Q: A glutamate on a β-strand, beside a helix bearing leucine and alanines, marks this site on SrrA, a transcriptional regulatory protein from Nocardioides. The binder is a nanobody, numbered sequentially rather than by an antibody scheme.

The target is: MPTVLIVDDDDDVRMVTSLSLSRVGGWDVLEASRGREAIDLARAAQPDAILLDLMMPEMDGITAFGLLQEDAATRHIPVILLTAKSRVGATQPWDGLAVAGVLAKPFSPMQLPGDVAALLGWETT

The starting nanobody is: EVQLVESGGGLVQTGDSLRLSCAASGSTSGIRSMAWFRQAPGKQRELVARVKRDGNIAYADFAKVRFTISRDTAKQTVYLQMSSLRPEDTAVYYCAVIKDVRLYWGQGTQVTVSS

How do they meet?

A: All structures and binding changes here are computed, and none has been checked by experiment. That glutamate, target E31, forms a backbone hydrogen bond with V101 in the binder's CDR3 loop and also contacts binder R102. Binder I98 and L103 cover target L41, while framework residues lie against target D40 and A44. In CDR1, R32 forms a salt bridge with target D28. This design is the first template.

Q: What does I98Y/R102W do in CDR3?

A: The mutant is predicted to bind much more weakly. In the template, I98 rests on target L41 and A45, and R102 forms a salt bridge with target E37 and hydrogen bonds to target S33 and the E31 backbone. With both aromatics, no reliable binding mode emerges. Added bulk or lost charge could be responsible.

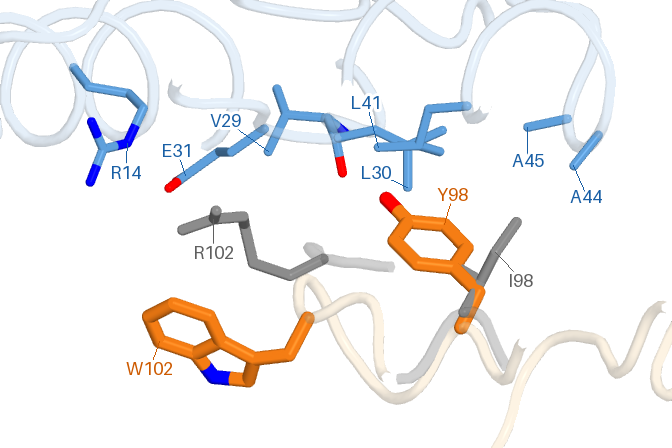
I98Y/R102W is overlaid on the template's pose, with old side chains gray, new ones orange, and target residues including E31 and L41 blue. Dashes in these pictures mark polar contacts in a single prediction; the text follows the consensus of the predictions, so the two can differ.

Q: And I57T/V101T, in CDR2 and CDR3?

A: This pair is expected to enhance affinity and becomes the template. Threonine, branched like valine but more polar, keeps position 101's backbone hydrogen bond and its packing along target V29, L30 and E31. Binder I98 also reaches target A44. Position 57 makes no lasting contact either way, but neither substitution can be credited alone.

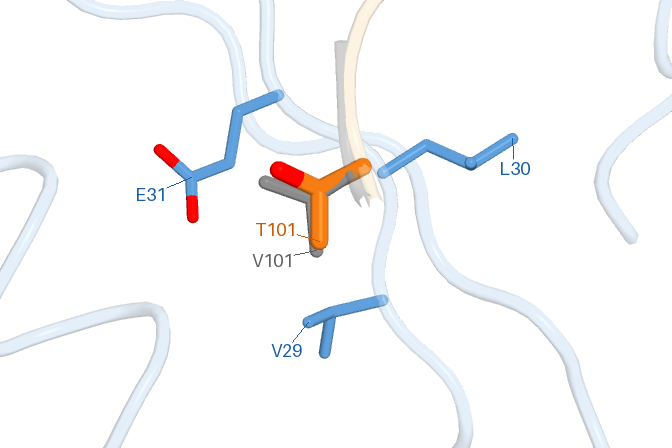
V101T is shown beside target V29, L30 and E31.

Q: What about S33D in CDR1?

A: It is favored by the calculation and carried forward. Serine has no persistent contact, whereas aspartate grazes target A44 and A45, and binder I98 slips off A44. These small shifts do not explain the gain.

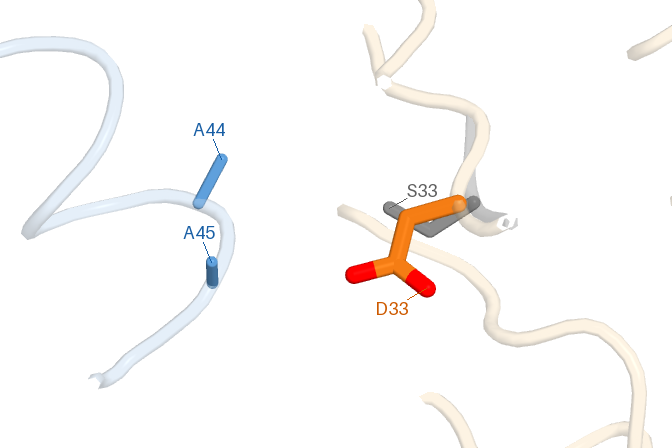
S33D is shown near target A44 and A45.

Q: How does R32N/R50H, spanning CDR1 and CDR2, fare?

A: It is strongly disfavored by the calculation. The template's R32 pairs with target D28, while its R50 lies against target A44 and hydrogen-bonds to that backbone. The mutant cannot be placed with confidence, perhaps because shorter, largely neutral side chains cannot maintain those links.

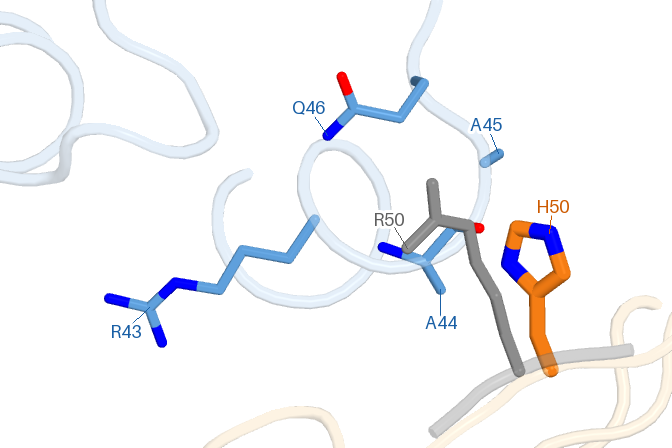
R50H is shown with target R43, A44, A45 and Q46.

Q: What if R32E is made alone?

A: Much weaker binding is predicted. The salt bridge to target D28 disappears, and glutamate finds no stable partner. Repulsion between the two acids is a plausible further cost.

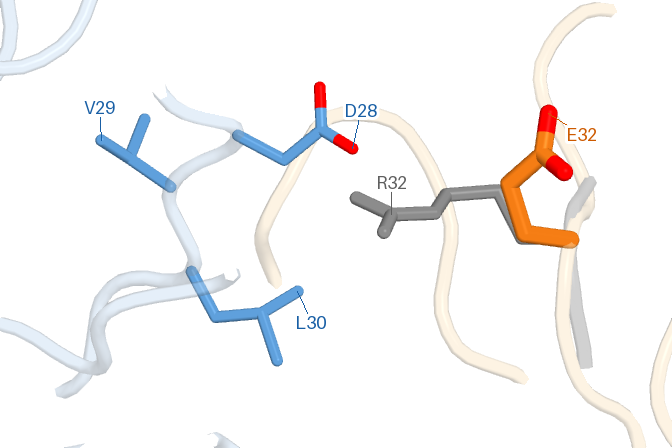
R32E is shown with target D28, V29 and L30.

Q: And D33G?

A: That is expected to reduce affinity. Glycine gives up aspartate's light touch on target A44 and A45, although binder I98 regains A44. Since serine also does less well here, the aspartate side chain probably contributes something.

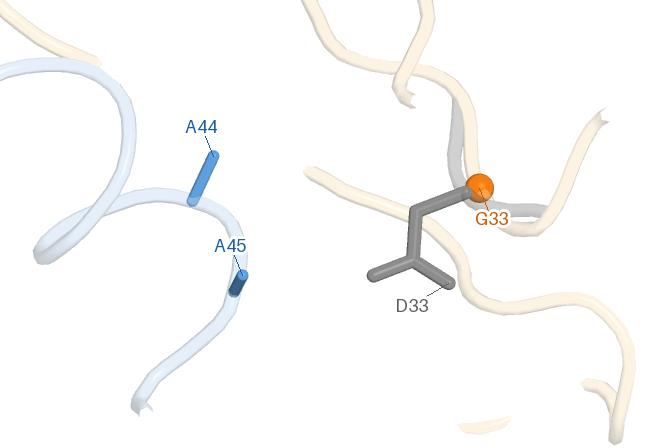
D33G is shown beside target A44 and A45.

Q: What happens with R50E/T101R?

A: The mutant is predicted to bind far more weakly. Binder R101 keeps the strand contacts, adding a salt bridge to target E31 and a hydrogen bond to target S18. Binder E50 still touches target A44 but loses the hydrogen bond to its backbone. The charge reversal near an acidic surface may outweigh the new contacts, though the effects are not separated.

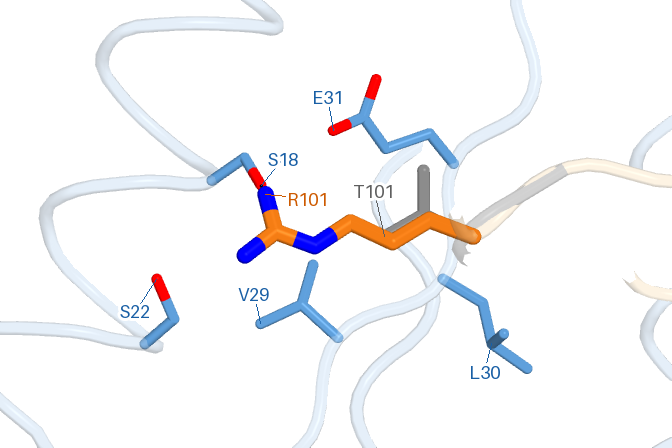
T101R is shown with target S18, S22, V29, L30 and E31.

Q: How about R50L/R102E?

A: The calculation strongly disfavors it. Neither replacement can donate arginine's side-chain hydrogen bonds, and no dependable pose is found. Position 102 would also present an acid to target E31 and E37, which probably repel it.

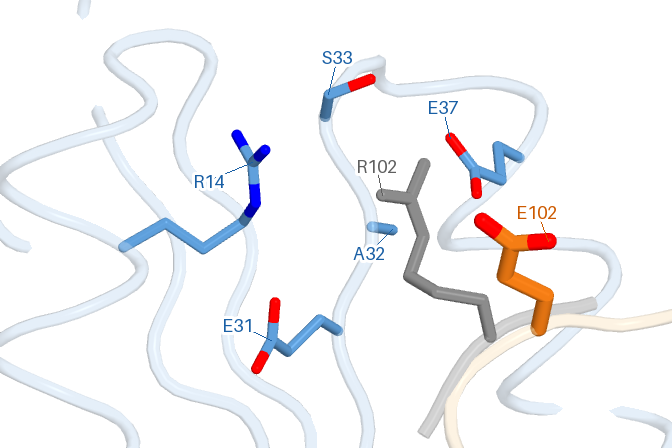
R102E is shown among target R14, E31, S33 and E37.

Q: What does I98V do?

A: Predicted affinity is essentially unchanged, so the template stays. Valine, one carbon smaller, holds target L41 but no longer reaches A45. Binder L47 loses target A44, and binder T101 loses a hydrogen bond to target E31 while keeping the backbone pairing. The lost contacts appear dispensable.

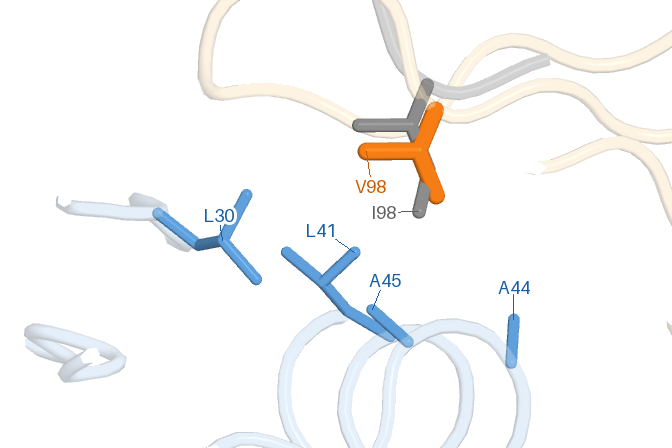
I98V is shown with target L30, L41, A44 and A45.

Q: And R50I/L103P?

A: A large drop in affinity is expected. The template's L103 sits against target D40 and L41, and its R50 bonds to the target A44 backbone, but the mutant has no trustworthy placement. Proline may distort CDR3, and isoleucine's side chain cannot hydrogen-bond.

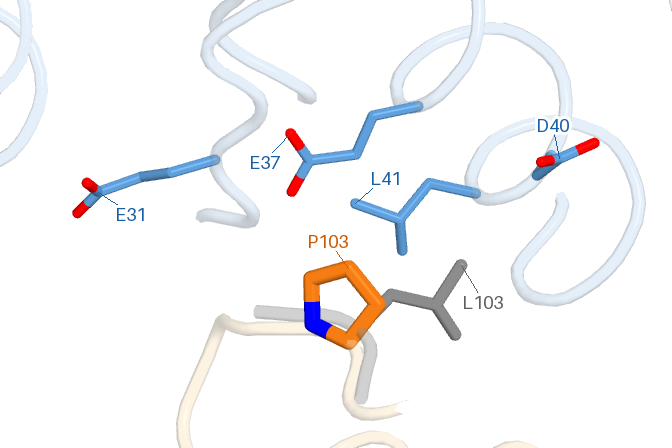
L103P is overlaid on the template's pose near target E37, D40 and L41.

Q: What about R32H?

A: It is predicted to bind more weakly. Histidine, shorter and mostly uncharged, loses the salt bridge to target D28 and makes no steady replacement. The penalty is smaller than with glutamate, consistent with a preference for positive charge here.

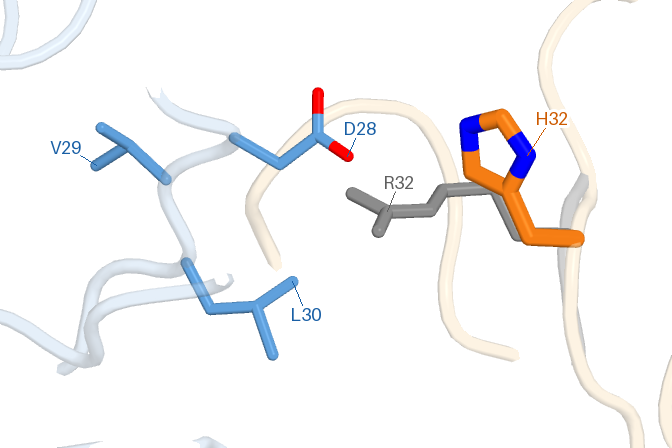
R32H is shown near target D28, V29 and L30.

Q: How does K52L/I98V, in CDR2 and CDR3, compare?

A: This mutant is predicted to bind more tightly and becomes the template. Where lysine has no lasting contact, L52 settles onto target A45, as does binder D33, while V98 keeps target L41. Binder R53 takes over the target D28 salt bridge from R32. At target A44, binder L47 loses its contact and R50 its hydrogen bond. Because I98V alone is neutral, K52L probably drives the gain, perhaps by covering the alanine that valine no longer reaches.

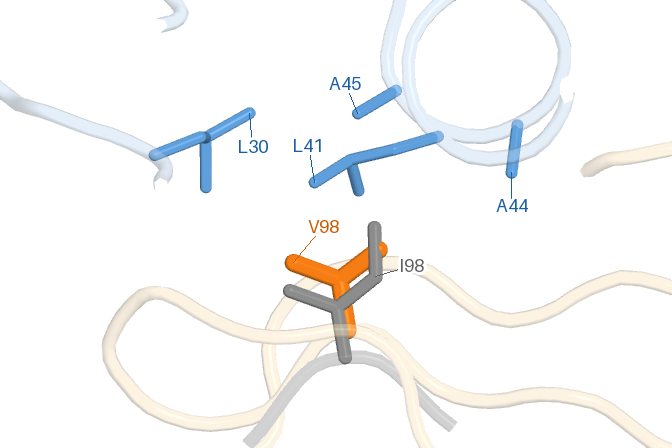
I98V is shown beside target L30, L41, A44 and A45.

Q: What follows from V98N/R102Y?

A: It is heavily disfavored by the calculation. No convincing complex forms in the model. Asparagine would put a polar group against target L41, where valine offers hydrocarbon, and tyrosine cannot reproduce arginine's salt bridge to target E37. Either could matter.

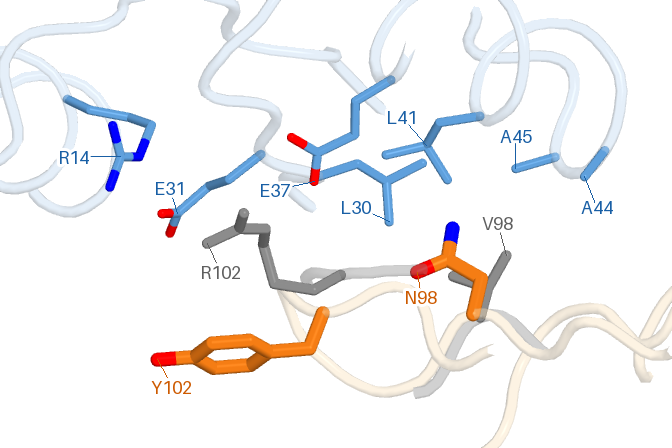
V98N/R102Y is overlaid on the template's pose near target E31, E37 and L41.

Q: And D33P?

A: Proline is expected to reduce affinity sharply. It touches target A45 as aspartate does, and binder R32 even recovers its salt bridge to target D28, so the contacts do not explain the loss. Backbone strain or the missing charge might.

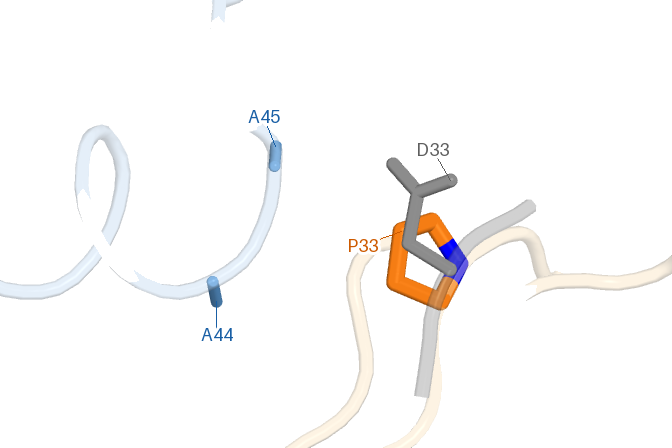
D33P is shown with target A44 and A45.

Q: What about D33E/L103Y?

A: Far weaker binding is predicted. The template fits D33 against target A45 and L103 against target D40 and L41, whereas the mutant's position is uncertain. Both replacements are larger, so crowding against the helix is possible.

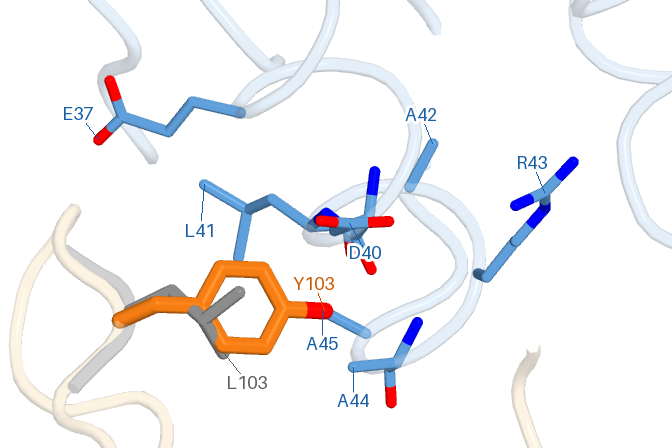
L103Y is overlaid on the template's pose near target D40, L41 and A44.

Q: How does L103R do alone?

A: It is strongly disfavored by the calculation. Replacing the leucine that covers target D40 and L41 is enough to leave no reliable pose. Despite the nearby acids, this spot seems to need leucine's nonpolar shape.

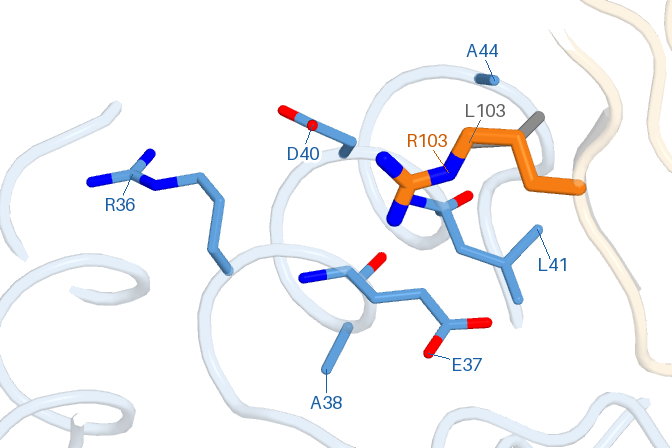
L103R is overlaid on the template's pose beside target E37, D40 and L41.

Q: And R50Q/R102T?

A: The pair is expected to reduce affinity greatly. Position 50 trades packing on target A44 for a hydrogen bond to the target R43 backbone. Binder T102 still bonds to the target E31 backbone but loses the packing there, and holds target E37 by a hydrogen bond instead of a salt bridge. Binder T101 loses target V29, while binder R32 regains target D28. Neutral hydrogen bonds apparently cannot stand in for the two arginines.

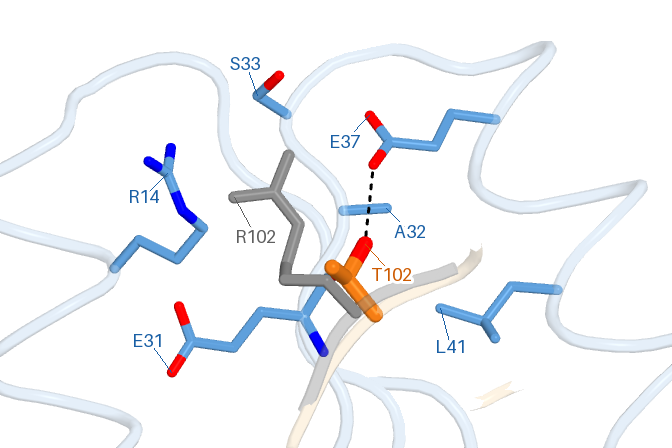
R102T is shown with target R14, E31, S33 and E37.

Q: What does T101K/R102D do?

A: This mutant is predicted to bind much more weakly. Lysine keeps the backbone pairing and gains a salt bridge to target E31 and a hydrogen bond to target S18, but leaves V29 and L30. Aspartate only brushes target E31, with no bridge to E37. Removing arginine's positive charge from beside target R14 does not appear to compensate.

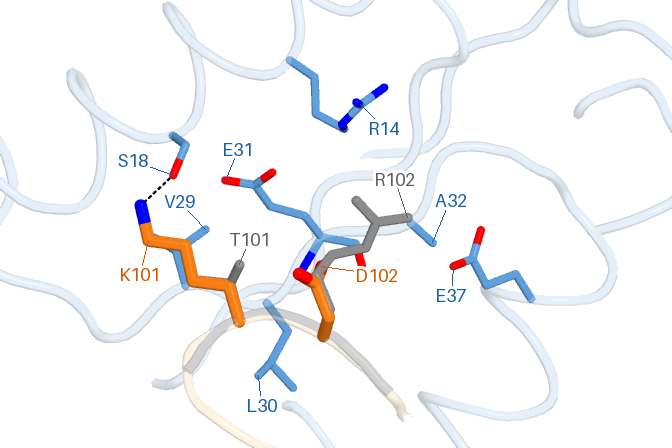
T101K/R102D is shown with target R14, S18, V29, L30, E31 and E37.

Q: Which design is best overall?

A: The one carrying S33D/K52L/I57T/I98V/V101T, which has a confidently modelled interface and is predicted to bind far more tightly than the start.

Its sequence is: EVQLVESGGGLVQTGDSLRLSCAASGSTSGIRDMAWFRQAPGKQRELVARVLRDGNTAYADFAKVRFTISRDTAKQTVYLQMSSLRPEDTAVYYCAVVKDTRLYWGQGTQVTVSS

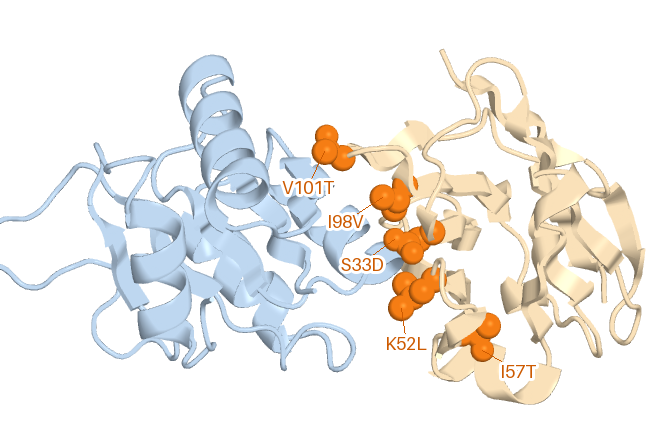
The whole final complex shows the target in pale blue and the binder in pale orange, with substituted side chains as orange spheres.

Q: What does this target want from a binder?

A: Along the target's V29 to E31 strand, the predictions favor backbone pairing through a compact residue such as threonine at binder position 101, followed by arginine at 102 reaching target E37. Over target L41, A44 and A45, they favor aliphatic side chains: valine or isoleucine at 98 and leucines at 52 and 103, with framework F37 and W105 against target D40. They also favor aspartate at 33 and an arginine, from 32 or 53, facing target D28.

They disfavor histidine or glutamate at binder position 32, glycine or proline at 33, and arginine at 103. Every mutant replacing binder R50 or R102 also fares much worse, though neither is changed alone. Extra salt bridges from position 101 do not rescue predicted affinity when either arginine becomes an acid.